Designing a minibinder for a phage XkdN-like protein

The target was the phage XkdN-like protein from Bacillota.

Target sequence: MDMKMFLKGKAQNLPEVETIITERYLDENGKAIPFKFKAIPSKMIDEIKRDCTKNIYHKGQKIEKFDQERFVAKVAVETTTFPNFKDGELLESYSCVDPVDLAHEILSLPGEYTTWVEEAFKTNGFDDKFEDLVADAKN

Starting binder: SKLSEKEEAADIRKQIERLAEMKEYLNRVEERREREEGGGGPPPLSESDEYFLIMFNAMYSFVAEHIKKNVKDPEVAEEFMRELERIFNRQ

A model of the two together, with the target as the first chain:
């Protein structure tokens, strides 16, 4: 088997997924604007996990503390290709510096935020078994 | 625009129900791991289940914080918090 199919540039692009997360933002025709999602590389997820882990020193012992809420939000931000939560104009409009804070402002209702996180994780394949179980129960 | 109190309550209950579904799944994962436990303990969570658990914990915390900060009637907020806590007491 020739290894040429693994050369840089040969990997096929992952699909982009569109989903309605909220109906509070409408296009010129009065229709809800879909969010767009694309799975992110495992390397990026590892980097986010490291960024969300702090070393806290207590009585000379090193303790790692993982910020689960921030991790989930950052993964969802990176998985979301539209809207761009890193867009400077959007950030300024909400007086935000941190894209995670912007996401909380744009998706301020609990159903919006939780649906957004869930769709982002689904896009990365983190809930495949759960969704199969729910689908079977409804059938 | 703002949700009415009735609409906000319905939204919160829907999220509690979703979290309960997710917890039922996690309970089944844990039951399988317990059945497969040998002398060395239960097998580790799969990578997918680990991230699913992290997502569940984050969503649970977000809903809990939303109730505490935004549900103005303290009796209603307390009832929602009890509903959330019951998720961990289900079979």
């Amino acid at each position: 088997m020739d290894m040429k199919m693994f050369l840089k540039g040969k990997a096929q692009n992952l699909p982009e997924v569109e989903t309605i997360i909220t109906e509070r933002y409408l296009d010129e025709n009065g229709k809800a604007i879909p969010f767009k999602f694309k799975a992110i590389p495992s390397k990026m997820i590892d980097e986010i996990k490291r960024d969300c882990t702090k070393n806290i020193y207590h009585k000379g012992q090193k303790i790692e503390k993982f910020d689960q809420e921030r991790f989930v939000a950052k993964v969802a931000v990176e998985t979301t290709t539209f809207p761009n939560f890193k867009d400077g104009e959007l950030l300024e409009s909400y007086s935000c510096v941190d894209p995670v804070d912007l996401a909380h402002e744009i998706l301020s209702l609990p159903g919006e935020y939780t649906t957004w996180v869930e769709e982002a994780f689904k896009t990365n394949g983190f809930d495949d078994k759960f969704e199969d179980l729910v689908a079977d129960a409804k059938n | 625009s703002k949700l009415s109190e009735k609409e906000e309550a319905a939204d919160i209950r829907k999220q509690i129900e979703r979290l309960a579904e997710m917890k039922e799944y996690l309970n089944r994962v844990e039951e399988r791991r317990e059945r497969e436990e040998g002398g060395g303990g239960p097998p580790p969570l799969s990578e997918s289940d680990e991230y699913f658990l992290i997502m569940f914990n984050a969503m649970y915390s977000f809903v809990a914080e939303h109730i505490k900060k935004n549900v103005k009637d303290p009796e209603v907020a307390e009832e929602f918090m009890r509903e959330l806590e019951r998720i961990f007491n289900r079979q």

All structures and outcomes here were computed, and none was confirmed by experiment.

With p.Glu21Met, p.Arg28Leu, p.Tyr51Leu and p.Met59Asn, the binder was predicted to grip about as tightly as the starting sequence, which remained the working design. Binder Leu51 lost target Ile45 but kept Phe71 and Phe126, suggesting that an aliphatic side chain could serve this aromatic patch. Binder Met21 gained target Val134, while binder Leu28 only grazed target Leu133.

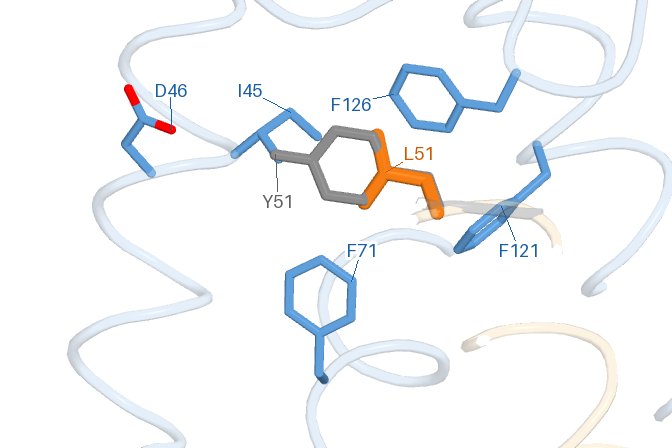
p.Tyr51Leu beside target Ile45, Phe71 and Phe126, with the old side chain gray, the new one orange and target residues blue. Only one of the repeated predictions is pictured each time, with dashes for its possible hydrogen bonds; the discussion ignores those that don't recur across predictions.

The changes p.Glu50Pro and p.Met59Glu left an equally good predicted binder and were not kept. Binder position 50 lost its salt bridge to target Lys49, and binder Glu59 traded target Val117 for a place near the like-charged Glu118. New contacts elsewhere may have offset these apparent costs.

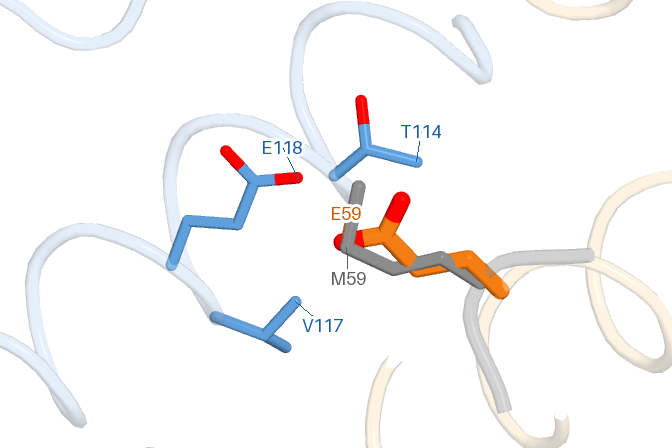
p.Met59Glu with target Thr114, Val117 and Glu118.

In the variant carrying p.Arg28Met, p.Tyr51Arg, p.Ile54Thr and p.Phe62Leu, predicted binding was diminished. Binder Arg51 formed a salt bridge with target Asp46 but lay near the positive Lys49. Binder Thr54 retained isoleucine's partners, and binder Leu62 lost target His104 and Pro110. Bringing charge and polarity against target Phe71 may have been costly.

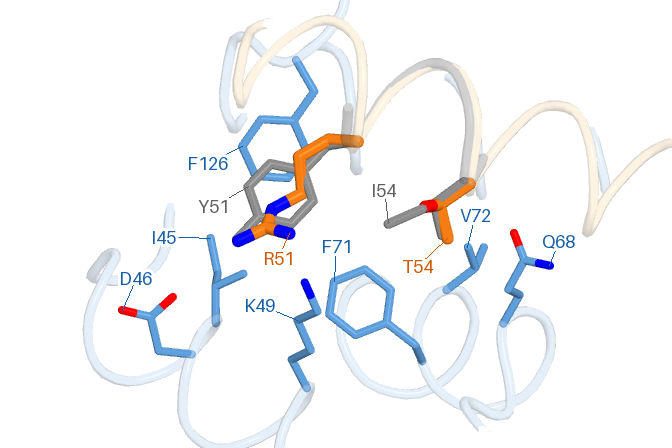
p.Tyr51Arg and p.Ile54Thr with target Asp46, Lys49, Phe71 and Phe126.

With p.Phe62Ala and p.His66Ile in place, the modelled binder plausibly bound the same, and the working design stood. Binder Ala62 gave up target His104 and Pro110, kept Tyr113 and made a backbone hydrogen bond to Glu69. Binder Ile66 rested against target Pro110 as histidine had. Neither ring seemed essential.

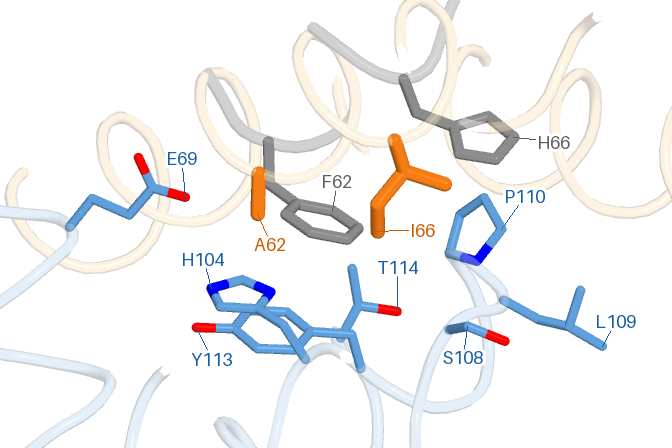
p.Phe62Ala and p.His66Ile with target Glu69, His104, Pro110 and Tyr113.

Once p.Ala58Glu and p.His66Gln were made, the expected grip was about as tight as before, and neither was retained. Binder Glu58 still touched target Glu69 and Val72, now with like charges close together, and binder Asn57 lost its hydrogen bond to target Gln68. The contacts did not explain why this was tolerated.

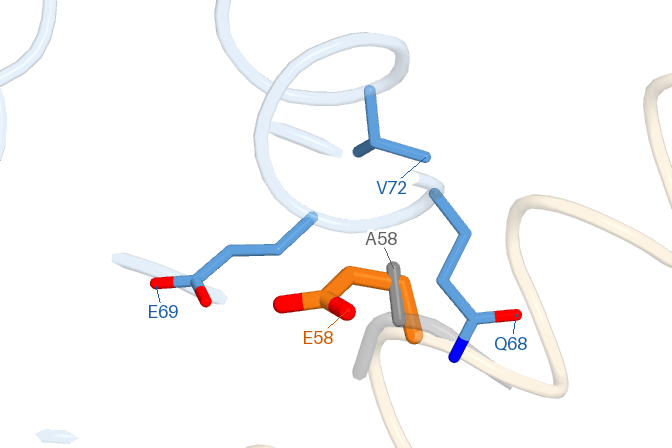
p.Ala58Glu with target Gln68, Glu69 and Val72.

Together, p.Leu3Phe and p.Phe62His gave a stronger predicted binder, which became the working design. Binder Phe3 covered target Ser108 as well as Leu109, and the backbone of binder Ser1 gained a hydrogen bond to target Arg24. Binder His62 kept only target Tyr113. A better-seated N-terminus may have helped, although the changes were not tested separately.

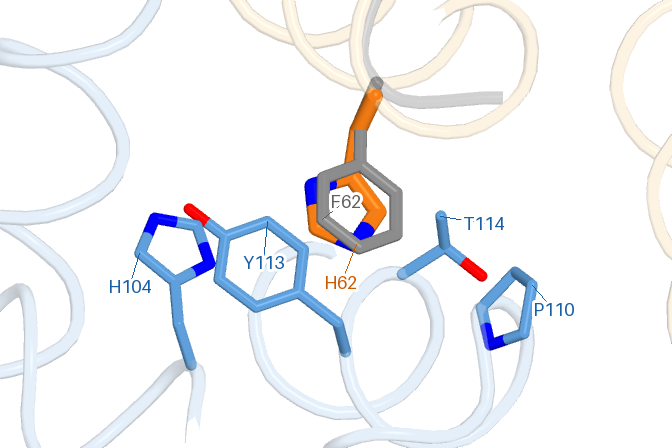
p.Phe62His with target His104, Pro110 and Tyr113.

For p.Lys2Asp with p.His66Trp, computed binding was preserved, and the working design stayed. Binder Trp66 kept target Pro110 and added a hydrogen bond to the Ser108 backbone. The N-terminus meanwhile let go of target Arg24, perhaps cancelling that gain.

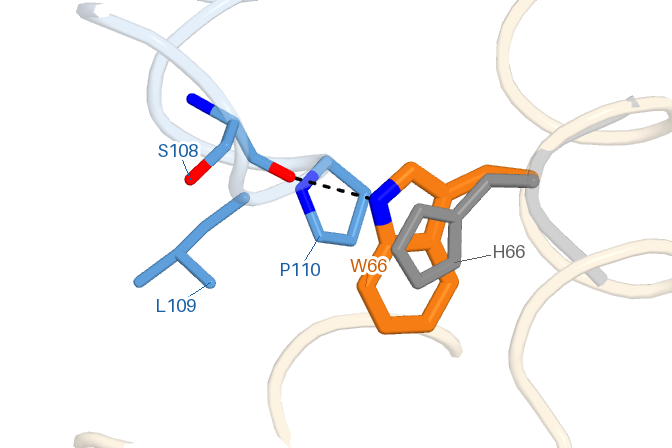
p.His66Trp with target Ser108, Leu109 and Pro110.

The variant with p.Gln15Lys, p.Arg18Lys, p.Tyr25Val and p.Ser48Glu was predicted to bind far worse. Binder Lys15 added a hydrogen bond to target Thr115, but binder Lys18 lost target Glu131 and Phe130, keeping its salt bridge to Glu118. Binder Val25 exchanged target Lys129 for Val134, and binder Glu48 lost serine's hydrogen bond to the target Phe126 backbone. Losing the broad tyrosine ring or that short polar link could have mattered.

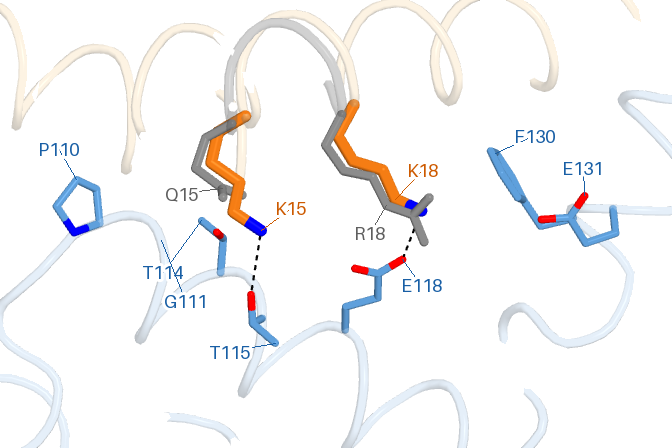
p.Gln15Lys and p.Arg18Lys with target Thr114, Thr115, Glu118 and Glu131.

After p.Asp11Val, p.Met22Leu, p.Tyr25Leu and p.Ala58Leu, the modelled grip was much looser than the working design's. Valine's side chain cannot hydrogen bond, and binder position 11 lost its link to the target Gly111 backbone. Binder Leu22 left target Phe130, and binder Leu25 left target Lys129. Binder Leu58 found no new partners, though the earlier tolerance of glutamate argued against size alone being the problem.

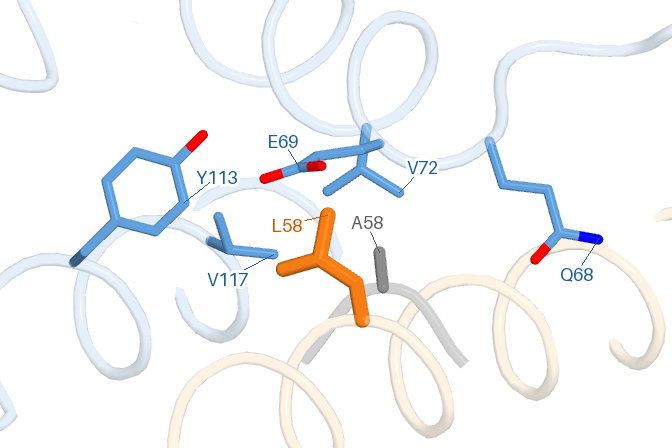
p.Ala58Leu with target Glu69, Val72, Tyr113 and Val117.

The combination of p.Tyr51Met, p.Phe52Gln, p.Val63Thr and p.Glu65Lys made a stronger predicted binder, and all four were carried into the working design. Flexible binder Met51 lost target Ile45 but reached Phe121 alongside Phe71 and Phe126. Binder Gln52 gave up target Phe130 and hydrogen bonded to the Phe126 backbone, while binder Thr63 settled against target Pro110. The charge reversal at binder position 65 created a salt bridge with target Glu69. The N-terminal backbone also gained hydrogen bonds to target Glu105 and Ser108, so no single change could be credited.

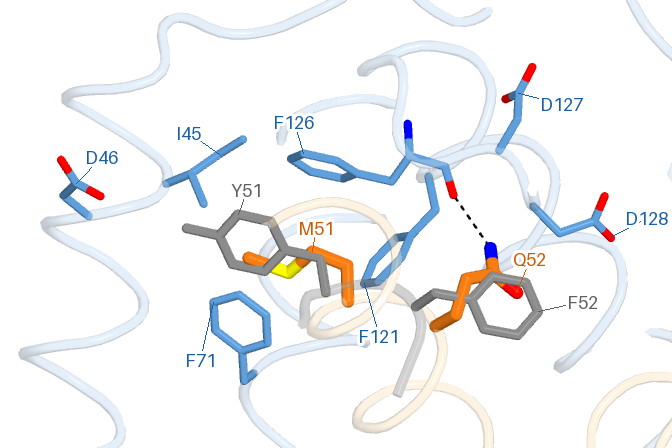
p.Tyr51Met and p.Phe52Gln with target Phe71, Phe121, Phe126 and Asp128.

With p.Asp11Asn and p.Thr63Leu, predicted binding fell. Binder Asp11 had hydrogen bonded to the backbone of target Gly111 and Glu112, whereas asparagine only brushed nearby residues. Binder Leu63 kept target Pro110, but N-terminal hydrogen bonds were lost. A carboxylate probably suited these backbone amides at the start of a target helix better than a neutral side chain did.

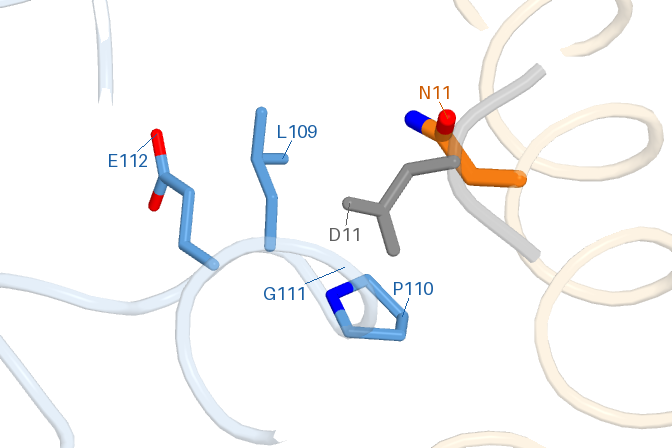
p.Asp11Asn with target Leu109, Pro110, Gly111 and Glu112.

Carrying p.Phe3Ile, p.Met51Gly, p.Leu53Ile and p.Ile54Val, the modelled binder plausibly bound worse. Binder Gly51 lost target Phe71 and scarcely reached Phe121 or Phe126, likely leaving the aromatic patch unfilled; glycine also tends to destabilize helices. Binder Val54 kept isoleucine's partners, while binder Ile3 traded target Ser108 for Arg24 and N-terminal hydrogen bonds disappeared.

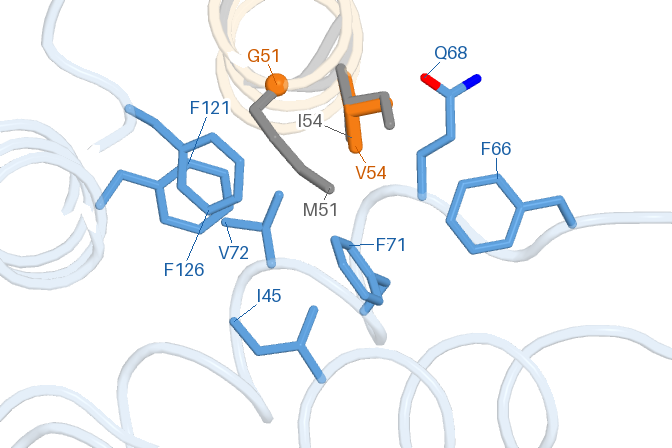
p.Ile54Val and p.Met51Gly with target Phe66, Phe71, Phe121 and Phe126.

Once p.Arg32Tyr and p.Met55Asp were made, the predicted grip was far looser, and the binder could not be placed reliably. Binder Met55 had lain against target Val117, Glu118 and Phe121, where aspartate would presumably bury a charge beside another acid. Tyrosine also could not reproduce the salt bridge between binder Arg32 and target Asp136.

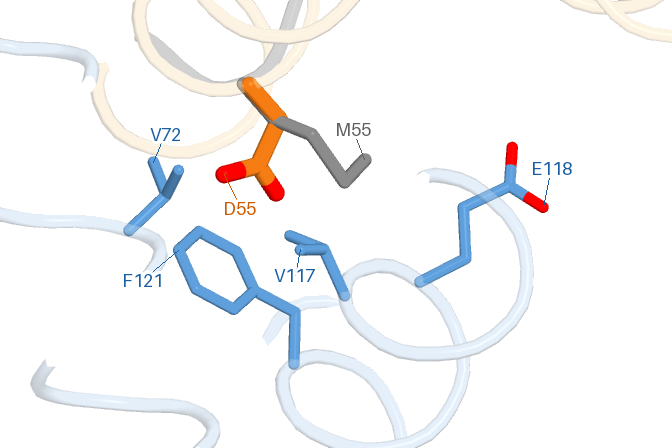
p.Met55Asp near target Val117, Glu118 and Phe121, with the variant laid onto the earlier design's pose.

The pair p.Phe3Trp and p.Arg28Ile left an equally good computed binder and was not adopted. Binder Trp3 kept target Leu109 and hydrogen bonded to Ser108, and binder Ile28 sat more firmly against target Phe130 and Leu133. Lost N-terminal backbone bonds to target Arg24 and Glu105 may have balanced this.

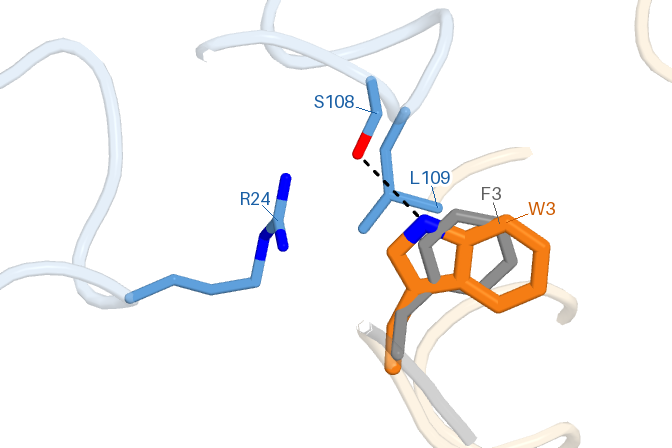
p.Phe3Trp with target Arg24, Ser108 and Leu109.

With p.Arg18Lys and p.His62Asn, predicted binding was preserved, so the working design was unchanged. Binder Lys18 kept arginine's hydrogen bonds to target Gly111 and Thr115 and its salt bridge to Glu118, making it a less likely cause of the earlier large drop. Binder Asn62 lost target His104 and Pro110 but held Tyr113.

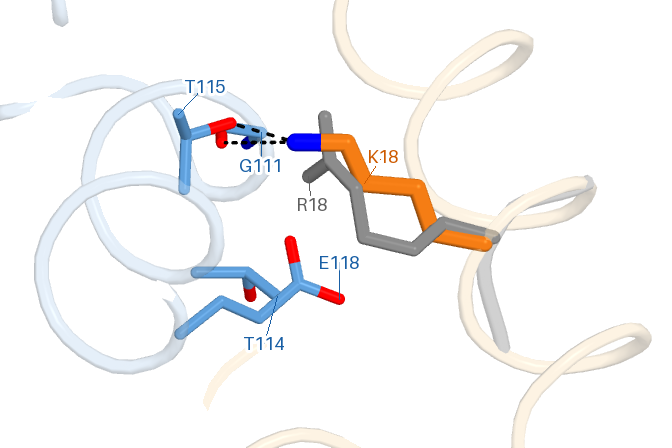
p.Arg18Lys with target Gly111, Thr115 and Glu118.

The variant with p.Asp11Tyr, p.Met59Asp, p.Thr63Val and p.Lys65Gln was expected to bind far worse, and its pose shifted. Binder Tyr11 touched target Pro110 and Gly111 without aspartate's backbone hydrogen bonds. Binder Asp59 and Val63 made no stable contact, and binder Gln65 reduced the salt bridge with target Glu69 to a hydrogen bond. Since glutamate had been tolerated at binder position 59, charge there was probably not the whole explanation.

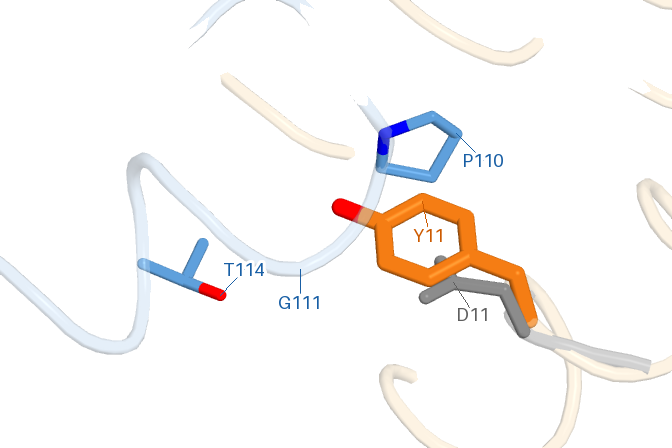
p.Asp11Tyr with target Pro110, Gly111 and Thr114, with the old binder laid onto the new pose.

The best design combined p.Leu3Phe, p.Tyr51Met, p.Phe52Gln, p.Phe62His, p.Val63Thr and p.Glu65Lys. It had a confidently modelled interface and was predicted to bind better than the start.

Final binder: SKFSEKEEAADIRKQIERLAEMKEYLNRVEERREREEGGGGPPPLSESDEMQLIMFNAMYSHTAKHIKKNVKDPEVAEEFMRELERIFNRQ

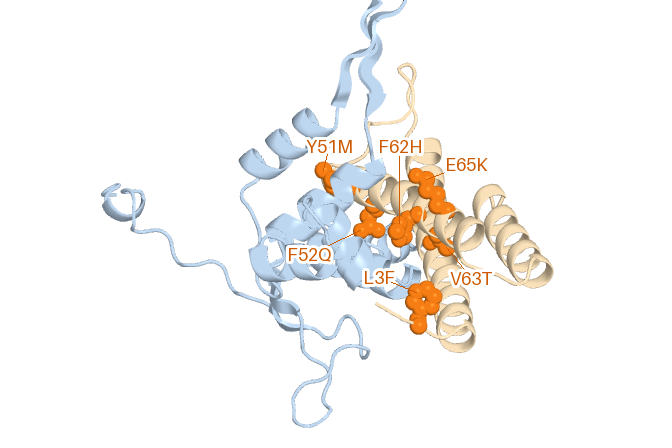
The final complex, with the target pale blue, the binder pale orange and side chains differing from the start as orange spheres.

Because changes always came in groups, preferences at single positions remained inferences. The predictions favored hydrophobic side chains at binder positions 51, 54 and 55 (methionine, isoleucine and methionine in the best design), covering target Phe66, Phe71, Val117, Phe121 and Phe126. They also favored binder Asp11 against the backbone of target Gly111 and Glu112, and binder Tyr25 against target Lys129, Phe130 and Leu133. Every variant replacing either residue fared worse.

Around this core, the predictions supported an aromatic residue at binder position 3 by target Leu109, a polar binder Gln52 by the target Phe126 backbone, and positive side chains at binder positions 18, 32 and 65, facing target Glu118, Asp136 and Glu69. Binder positions 28, 62 and 66 accepted varied chemistry. The choices to avoid, on these predictions, were arginine or glycine at binder position 51, aspartate at 55, and giving up Asp11 or Tyr25.